# Interface edits in a nanobody designed against a Paenibacillus Rrf2 regulator

The target was an Rrf2 family transcriptional regulator from Paenibacillus.

Target sequence: MFCNSQFSVAVHMLAFIAKDQYDQVTSEQMAESVNTNPVVIRRILCRLARGNLVVSQPGVLGGTKLSRPAEQITLLDVYRVIEGCGAYSLHRSQPNETCTVGRNIVPVIDGIMQEAEAVIKDRLSRYTIADVLKQVLVLPQ

Starting nanobody sequence: QVQLVESGGGLVQPGRSLRLSCAASGYDSYVPSMAWYRQAPGKQRELVASILGEILKTYADSVKGRFTISRDNGKNTVYLQMNSLKPEDTAVYYCNVGATDYWGQGTQVTVSS

A model of the two together, with the target as the first chain:
Amino acid sequence: MFCNSQFSVAVHMLAFIAKDQYDQVTSEQMAESVNTNPVVIRRILCRLARGNLVVSQPGVLGGTKLSRPAEQITLLDVYRVIEGCGAYSLHRSQPNETCTVGRNIVPVIDGIMQEAEAVIKDRLSRYTIADVLKQVLVLPQ
Amino acid sequence: QVQLVESGGGLVQPGRSLRLSCAASGYDSYVPSMAWYRQAPGKQRELVASILGEILKTYADSVKGRFTISRDNGKNTVYLQMNSLKPEDTAVYYCNVGATDYWGQGTQVTVSS
């Protein structure tokens, strides 16, 4: 979340699909709007589809639509699909257990970060894709 | 059932201030999107200000620097502080909340000498 743009791009893509109200929106159309490589868009679409936020139809006339109305998709739903196990990382290997700091640091940091992530999840649960789209449309051109 | 009640309008002289409020009831939870629109006689309804959450605020160019949108923390009440009022601010002011097209009855603001 903080070190990459996958979450923000996913929200952009879902708002774009919601705005155009086409039967289906193509990955090329989304890549043009986001101004990024279509390969990046298709990777994120795969995650969104696995998380049941979009429905895609393959082929030349295929495309993507929301699986449910934009007002029923929260930013927390997107967060869970994109961030998987959470937005932060801990030590990759066990710290030195003979050191007082090394022995206990990971559970202390994990506890603090779980509290921080709970605040993020609570805040994201308050916003839907429809809320984001509405604000986008009222901003000046 | 959703209800929107605007208040705080009135007749004021140019250069004076008014504060509008809008209470949104019938919602079970926090409503992140709130806005003020206005409609002058013979004109189309136009956006005046909007707020998403508590941070992202947007204003029409004609009111920027004079009007301030705000809300109570975690409540579904939105305010519009209108300073340095001009005759061209004369309109019915409506609040709009949520992602749907719910509107209040409006409150009249008249700015004249």

All structures were computed, and every effect on binding is a prediction drawn from them rather than a measurement.

## Design 1: L52F

The edit L52F replaced a leucine in the binder's CDR2 (numbered sequentially along the chain). The starting nanobody could not be placed reliably on the target, so the leucine's contacts were unknown. Swapping in phenylalanine gave a stronger predicted binder, which became the parent sequence. F52 lay against target residues Y127, D131 and Q135. Its broad, flat ring probably covered this meeting point of loop and helix better than leucine could.

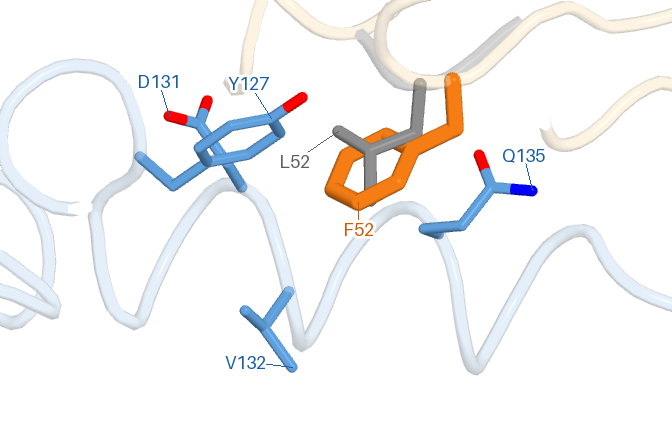
L52F beside target Y127, D131, V132 and Q135, with the old side chain in gray, the new one in orange and target residues in blue. These views use one predicted model apiece and draw its polar contacts as dashes; the text goes by what most predictions agree on, which may be fewer bonds.

## Design 2: S33N

S33N lengthened a CDR1 serine that only grazed target K134 and Q135. The variant was expected to bind far more tightly than the parent sequence, and the edit was carried forward. N33 formed a hydrogen bond to the backbone of target D131 and rested against D131 and K134. Elsewhere, binder F52 gained contact with target V132, and binder D101 formed a salt bridge with target K134. The longer amide side chain may have anchored the target helix in a position that suited these other contacts.

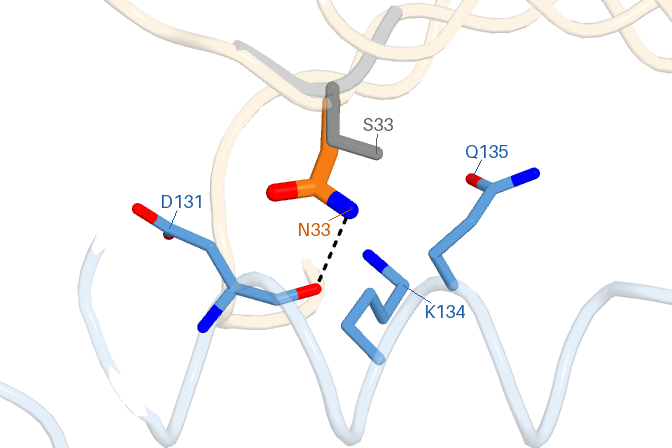
S33N with target D131, K134 and Q135.

## Design 3: E54Q

E54Q removed the charge from a CDR2 glutamate in marginal contact with target R123 and Y127. The edit weakened predicted binding and was dropped. Q54 retained only a faint contact with target Y127, and the salt bridge between binder D101 and target K134 disappeared. A neutral amide presumably gave up some attraction to the target's positively charged R123.

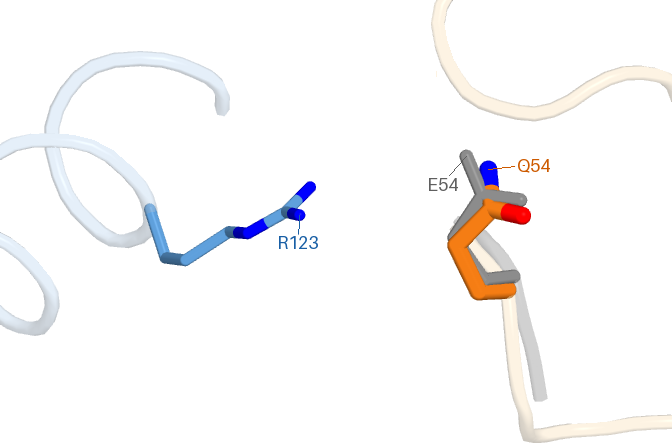
E54Q with target R123.

## Design 4: E54D

E54D shortened the same glutamate, at the fringe of target R123 and Y127, while preserving its charge. Modelling indicated essentially unaltered binding, and the parent sequence was retained. D54 formed a salt bridge with target R123, but this brought no net benefit. Together with E54Q, the result suggested that negative charge mattered more here than a particular close pairing.

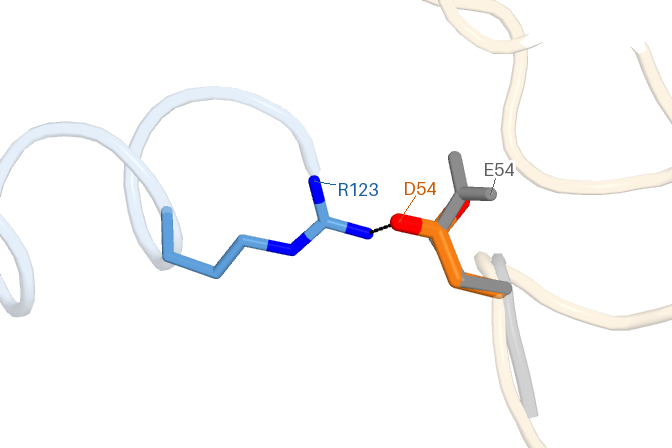
E54D with target R123.

## Design 5: G53S and D101P

The binder was altered by G53S in CDR2 and D101P in CDR3. The glycine had just brushed target Y127, and the aspartate had formed the salt bridge with target K134. The predicted grip was greatly loosened, and neither edit was kept. S53 contacted target Y127 and hydrogen-bonded to it, but P101 found no stable partner and binder F52 lost target V132. Removal of the salt bridge and disturbance of F52 were both plausible causes, which the paired edits could not distinguish.

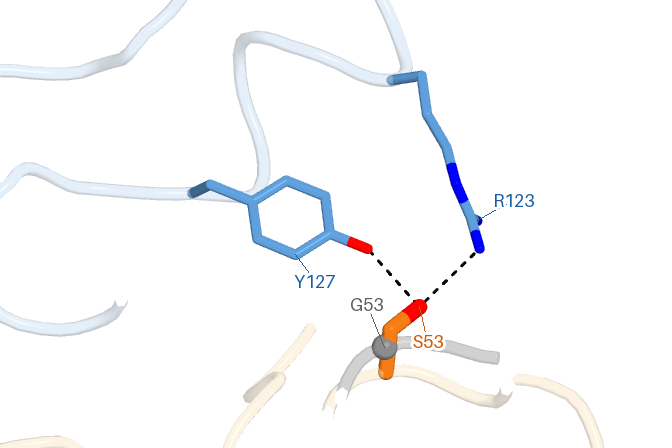
G53S with target R123 and Y127.

## Design 6: N33E

N33E put an acid in place of the CDR1 asparagine that bonded to the target's D131 backbone and adjoined its K134. The computed consequence for complex formation was a large loss, so N33 stayed. E33 only skimmed target D131, K134 and Q135. Binder F52, T58 and N96 lost their contacts with target V132, L139 and K134, respectively. New contacts from binder Y30 to target Y127, and hydrogen bonds from binder N73 to target R123 and R126, did not compensate. A carboxylate cannot donate a hydrogen bond, and repulsion from target D131 may also have shifted the binder.

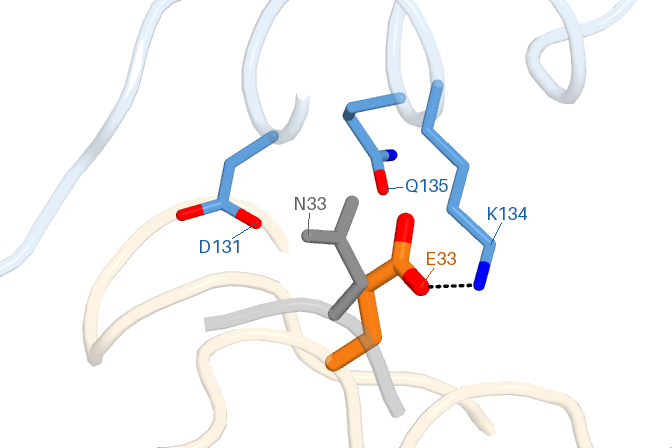
N33E with target D131, K134 and Q135.

## Design 7: G53A and T100Y

G53A in CDR2 and T100Y in CDR3 enlarged residues that lightly touched target Y127 and K134, respectively. Introducing both left a much weaker predicted binder, and they were discarded. A53 leaned on target Y127, while Y100 reached target E71 and hydrogen-bonded to it. However, binder F52 lost target V132, binder T58 lost target L139, and the salt bridge from binder D101 broke. The added contacts seemed to come at the expense of established ones, although neither edit could be singled out.

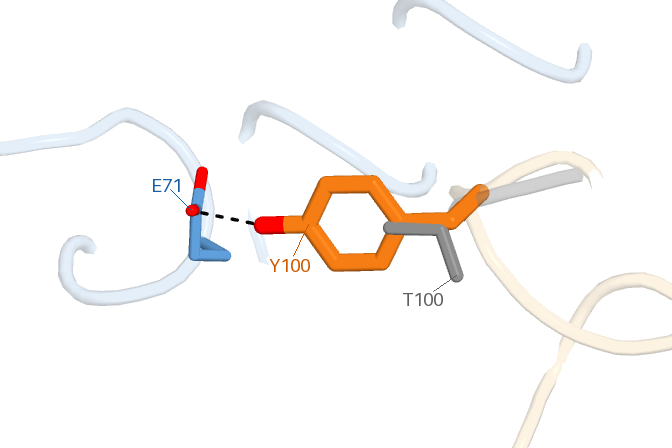
T100Y with target E71.

## Design 8: F52S and T58F

F52S removed the CDR2 ring that covered target Y127, D131, V132 and Q135, while T58F added a ring where a CDR2 threonine met target L139. This variant was expected to bind far less tightly than the parent sequence and was set aside. No reliable binding arrangement emerged. Loss of the ring at binder position 52 was a likely contributor, given design 1, but the effect of T58F could not be separated from it.

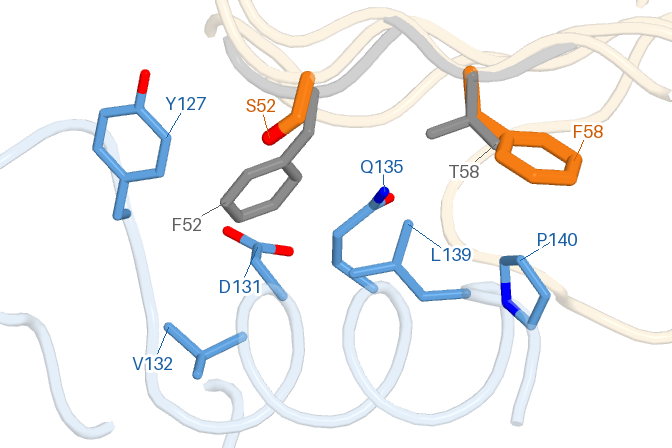
F52S and T58F laid onto the parent's pose, with target Y127, D131, V132, Q135, L139 and P140.

## Design 9: D101Y

D101Y exchanged the CDR3 aspartate paired with target K134 for a large, neutral aromatic residue. The edit sharply weakened modelled binding and was not kept. The binder could no longer be positioned with confidence. This single edit pointed to the importance of binder D101, probably for its charge, although the bulk of tyrosine may have added to the cost.

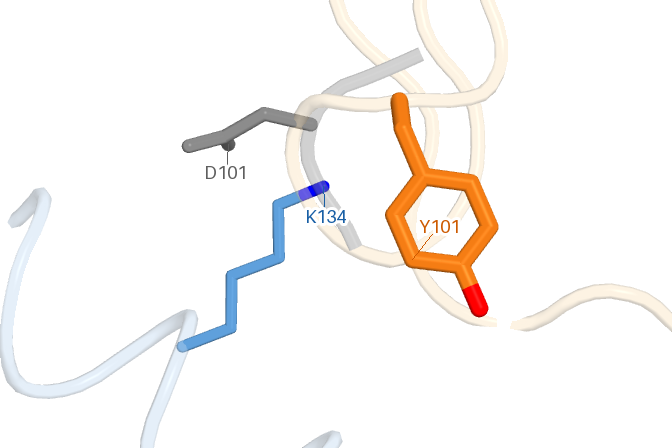
D101Y with target K134.

## Design 10: F52N

F52N placed a small polar amide where the CDR2 phenylalanine met target Y127, D131, V132 and Q135. The prediction was for severely impaired binding, and F52 was retained. The complex was too uncertain for contacts to be assigned. Asparagine probably lacked the nonpolar surface needed against the target's Y127 and V132.

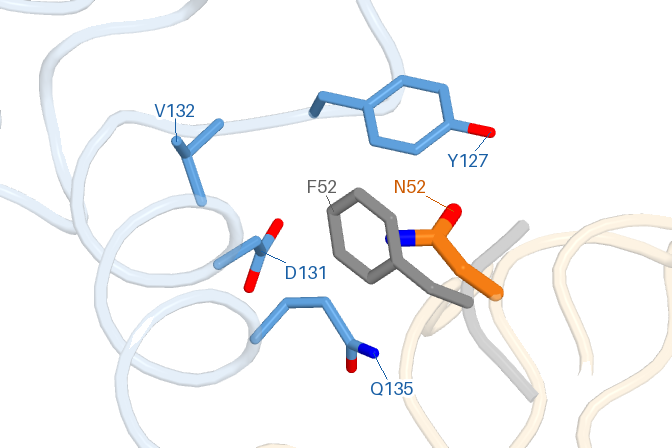
F52N laid onto the parent's pose, with target Y127, D131, V132 and Q135.

## Design 11: T58V and T100E

The binder received T58V in CDR2, where threonine rested on target L139, and T100E in CDR3, where threonine scarcely reached target K134. Its predicted grip tightened, and this design became the parent sequence. V58 maintained the contact with target L139, whereas E100 had no persistent partner. Valine resembles threonine in shape but has a methyl in place of the hydroxyl, which may have suited the neighboring leucine. E100 may have added longer-range attraction to target K134. Either edit, or both, could have produced the gain.

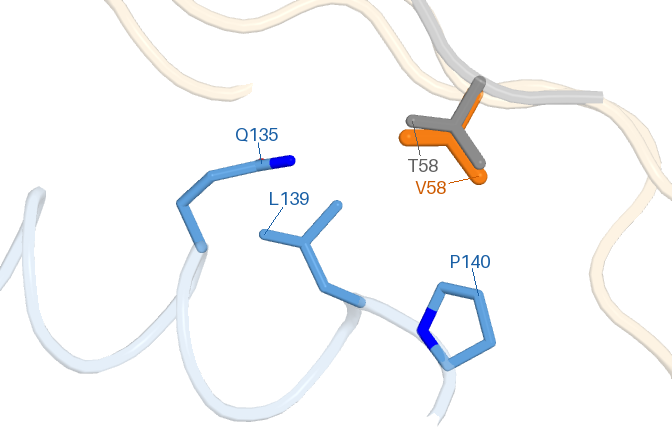
T58V with target Q135, L139 and P140.

## Design 12: G53N

G53N added a side chain to the CDR2 glycine in glancing contact with target Y127. The result was a loss in computed binding, and the glycine was kept. N53 settled against target Y127 and hydrogen-bonded to it, but binder F52 parted from target V132. That contact had also vanished in the designs containing G53S and G53A. A side chain here may therefore have displaced the adjacent ring or restricted a loop shape that glycine allowed.

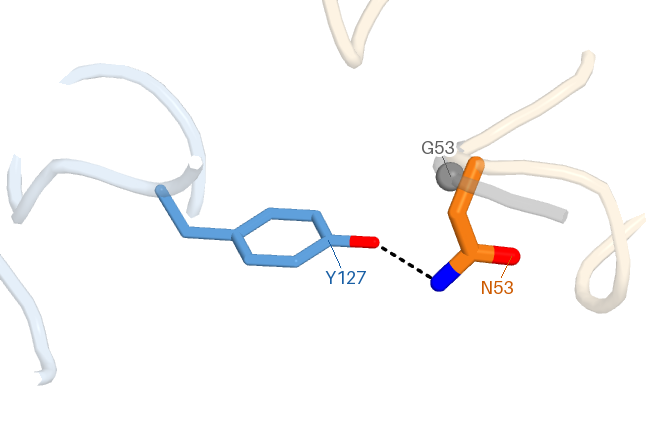
G53N with target Y127.

## Design 13: F52L

F52L restored the starting leucine at the CDR2 position facing target Y127, D131, V132 and Q135. The reversion produced a far weaker predicted binder and was rejected. L52 still met target Y127 and Q135, but no longer D131 or V132. New hydrogen bonds from binder N33 to target D131 and from binder S50 to target Q135 did not make up the difference. Hydrophobic character alone thus appeared insufficient without the reach of the ring.

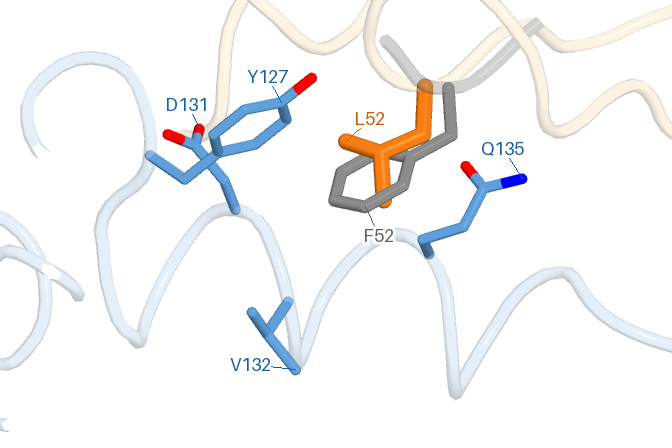
F52L with target Y127, D131, V132 and Q135.

## Design 14: S50K

S50K introduced a long, positively charged side chain at a CDR2 serine that lay just within reach of target Q135 and V138. The variant was expected to bind much less tightly than the parent sequence, so S50 remained. No dependable placement on the target was found. Lysine may have been too large or may have buried an unpaired charge, but there were no contacts to confirm either explanation.

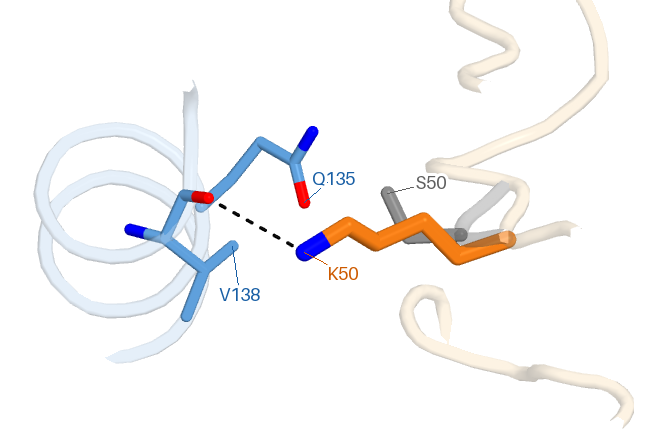
S50K with target Q135 and V138.

## Design 15: F52L and D101L

F52L and D101L substituted leucine for both the CDR2 ring against target Y127, D131, V132 and Q135 and the CDR3 acid paired with target K134. Together they greatly weakened predicted binding and were not adopted. The binder's position became uncertain. Because F52L alone had still given a defined complex, removing the aspartate probably did additional harm, in line with design 9.

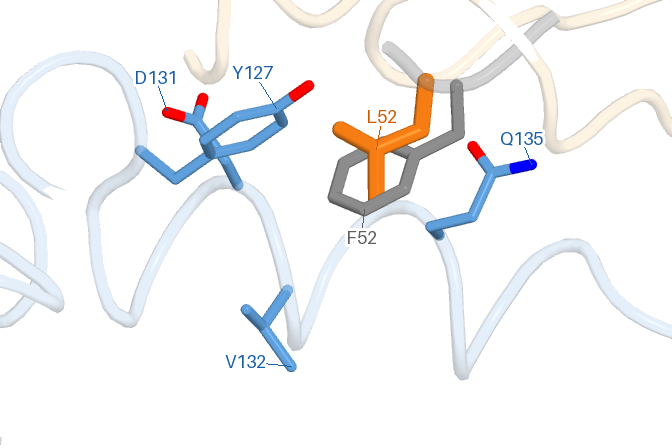
F52L, one edit of the pair, with target Y127, D131, V132 and Q135.

## Design 16: N33A

N33A trimmed the CDR1 asparagine that contacted target D131 and K134 and bonded to the D131 backbone. Modelling showed heavily impaired binding, and the parent sequence stood. A33 made only a passing contact with target Q135. Binder F52 lost target V132, and binder D101 lost its salt bridge with target K134. Both contacts had arrived with S33N, which supported the inference that asparagine organized the surrounding interface.

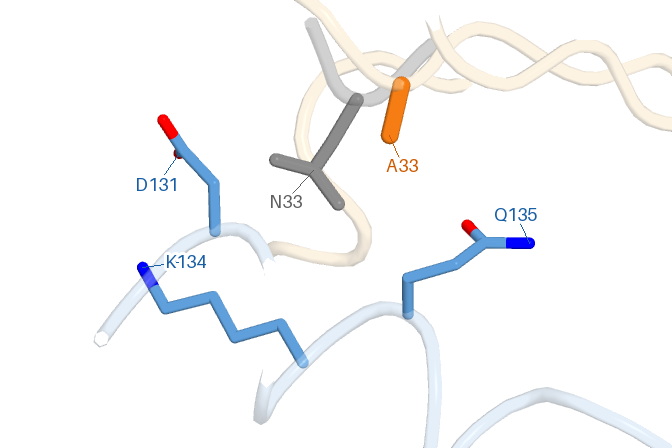
N33A with target D131, K134 and Q135.

## Design 17: G53W

G53W put the largest side chain at the CDR2 glycine that hardly contacted target Y127. The binder's modelled hold became far looser, and the edit was discarded. No trustworthy arrangement of the complex remained. Tryptophan probably crowded a site where even the smaller asparagine had been unfavorable.

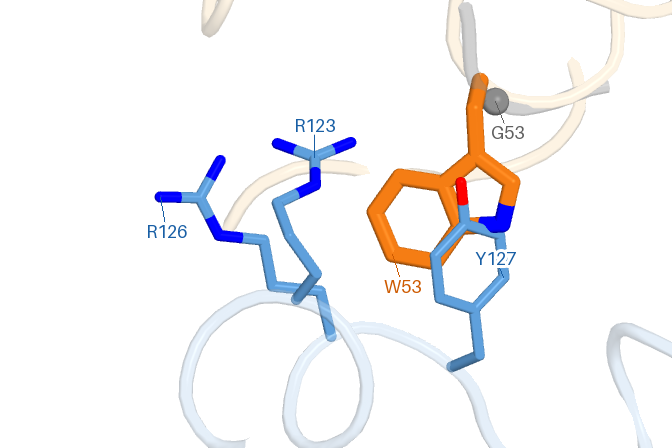
G53W laid onto the parent's pose, with target R123, R126 and Y127.

## The best design

Design 11 was the best overall, carrying S33N, L52F, T58V and T100E. Its predicted binding was far better than that of the starting nanobody, and its interface was modelled with confidence.

Final nanobody sequence: QVQLVESGGGLVQPGRSLRLSCAASGYDSYVPNMAWYRQAPGKQRELVASIFGEILKVYADSVKGRFTISRDNGKNTVYLQMNSLKPEDTAVYYCNVGAEDYWGQGTQVTVSS

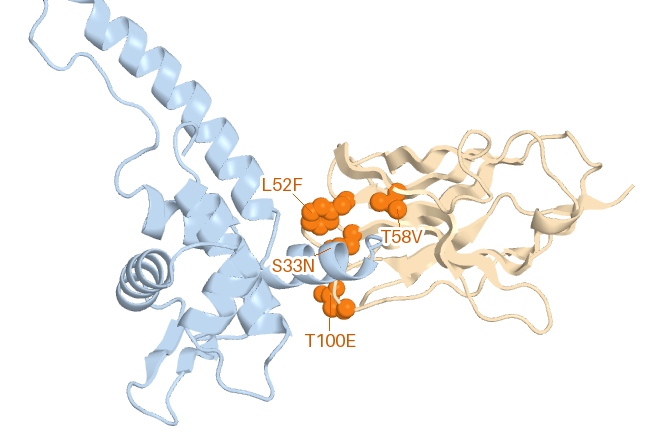
The whole final complex, with the target in pale blue, the binder in pale orange and the side chains that differ from the start as orange spheres.

## What the predictions favored

The favored binder engaged the helices and loops between target R123 and P140, relying chiefly on binder positions 33, 52 and 101. Position 33 called for asparagine, whose neutral amide bonded to the target's D131 backbone; serine, alanine and glutamate were all much poorer. Position 52 called for a phenylalanine ring spanning target Y127, D131, V132 and Q135. Position 101 called for aspartate opposite target K134, a lysine also held by hydrogen bonds from binder N96 and the backbone of binder G98. Binder Y30, P32, L56 and A99 supplied further packing but were never varied.

Around this core, the predictions favored glycine at binder position 53, either acid at 54, and serine over lysine at 50. Valine at 58, against target L139, and glutamate at 100 were supported only as a pair. The changes to avoid were shrinking the ring at 52, replacing the amide at 33 or the acid at 101, and adding a side chain at 53. Extra hydrogen bonds did not rescue predicted binding in any design that lost the contact between binder F52 and target V132.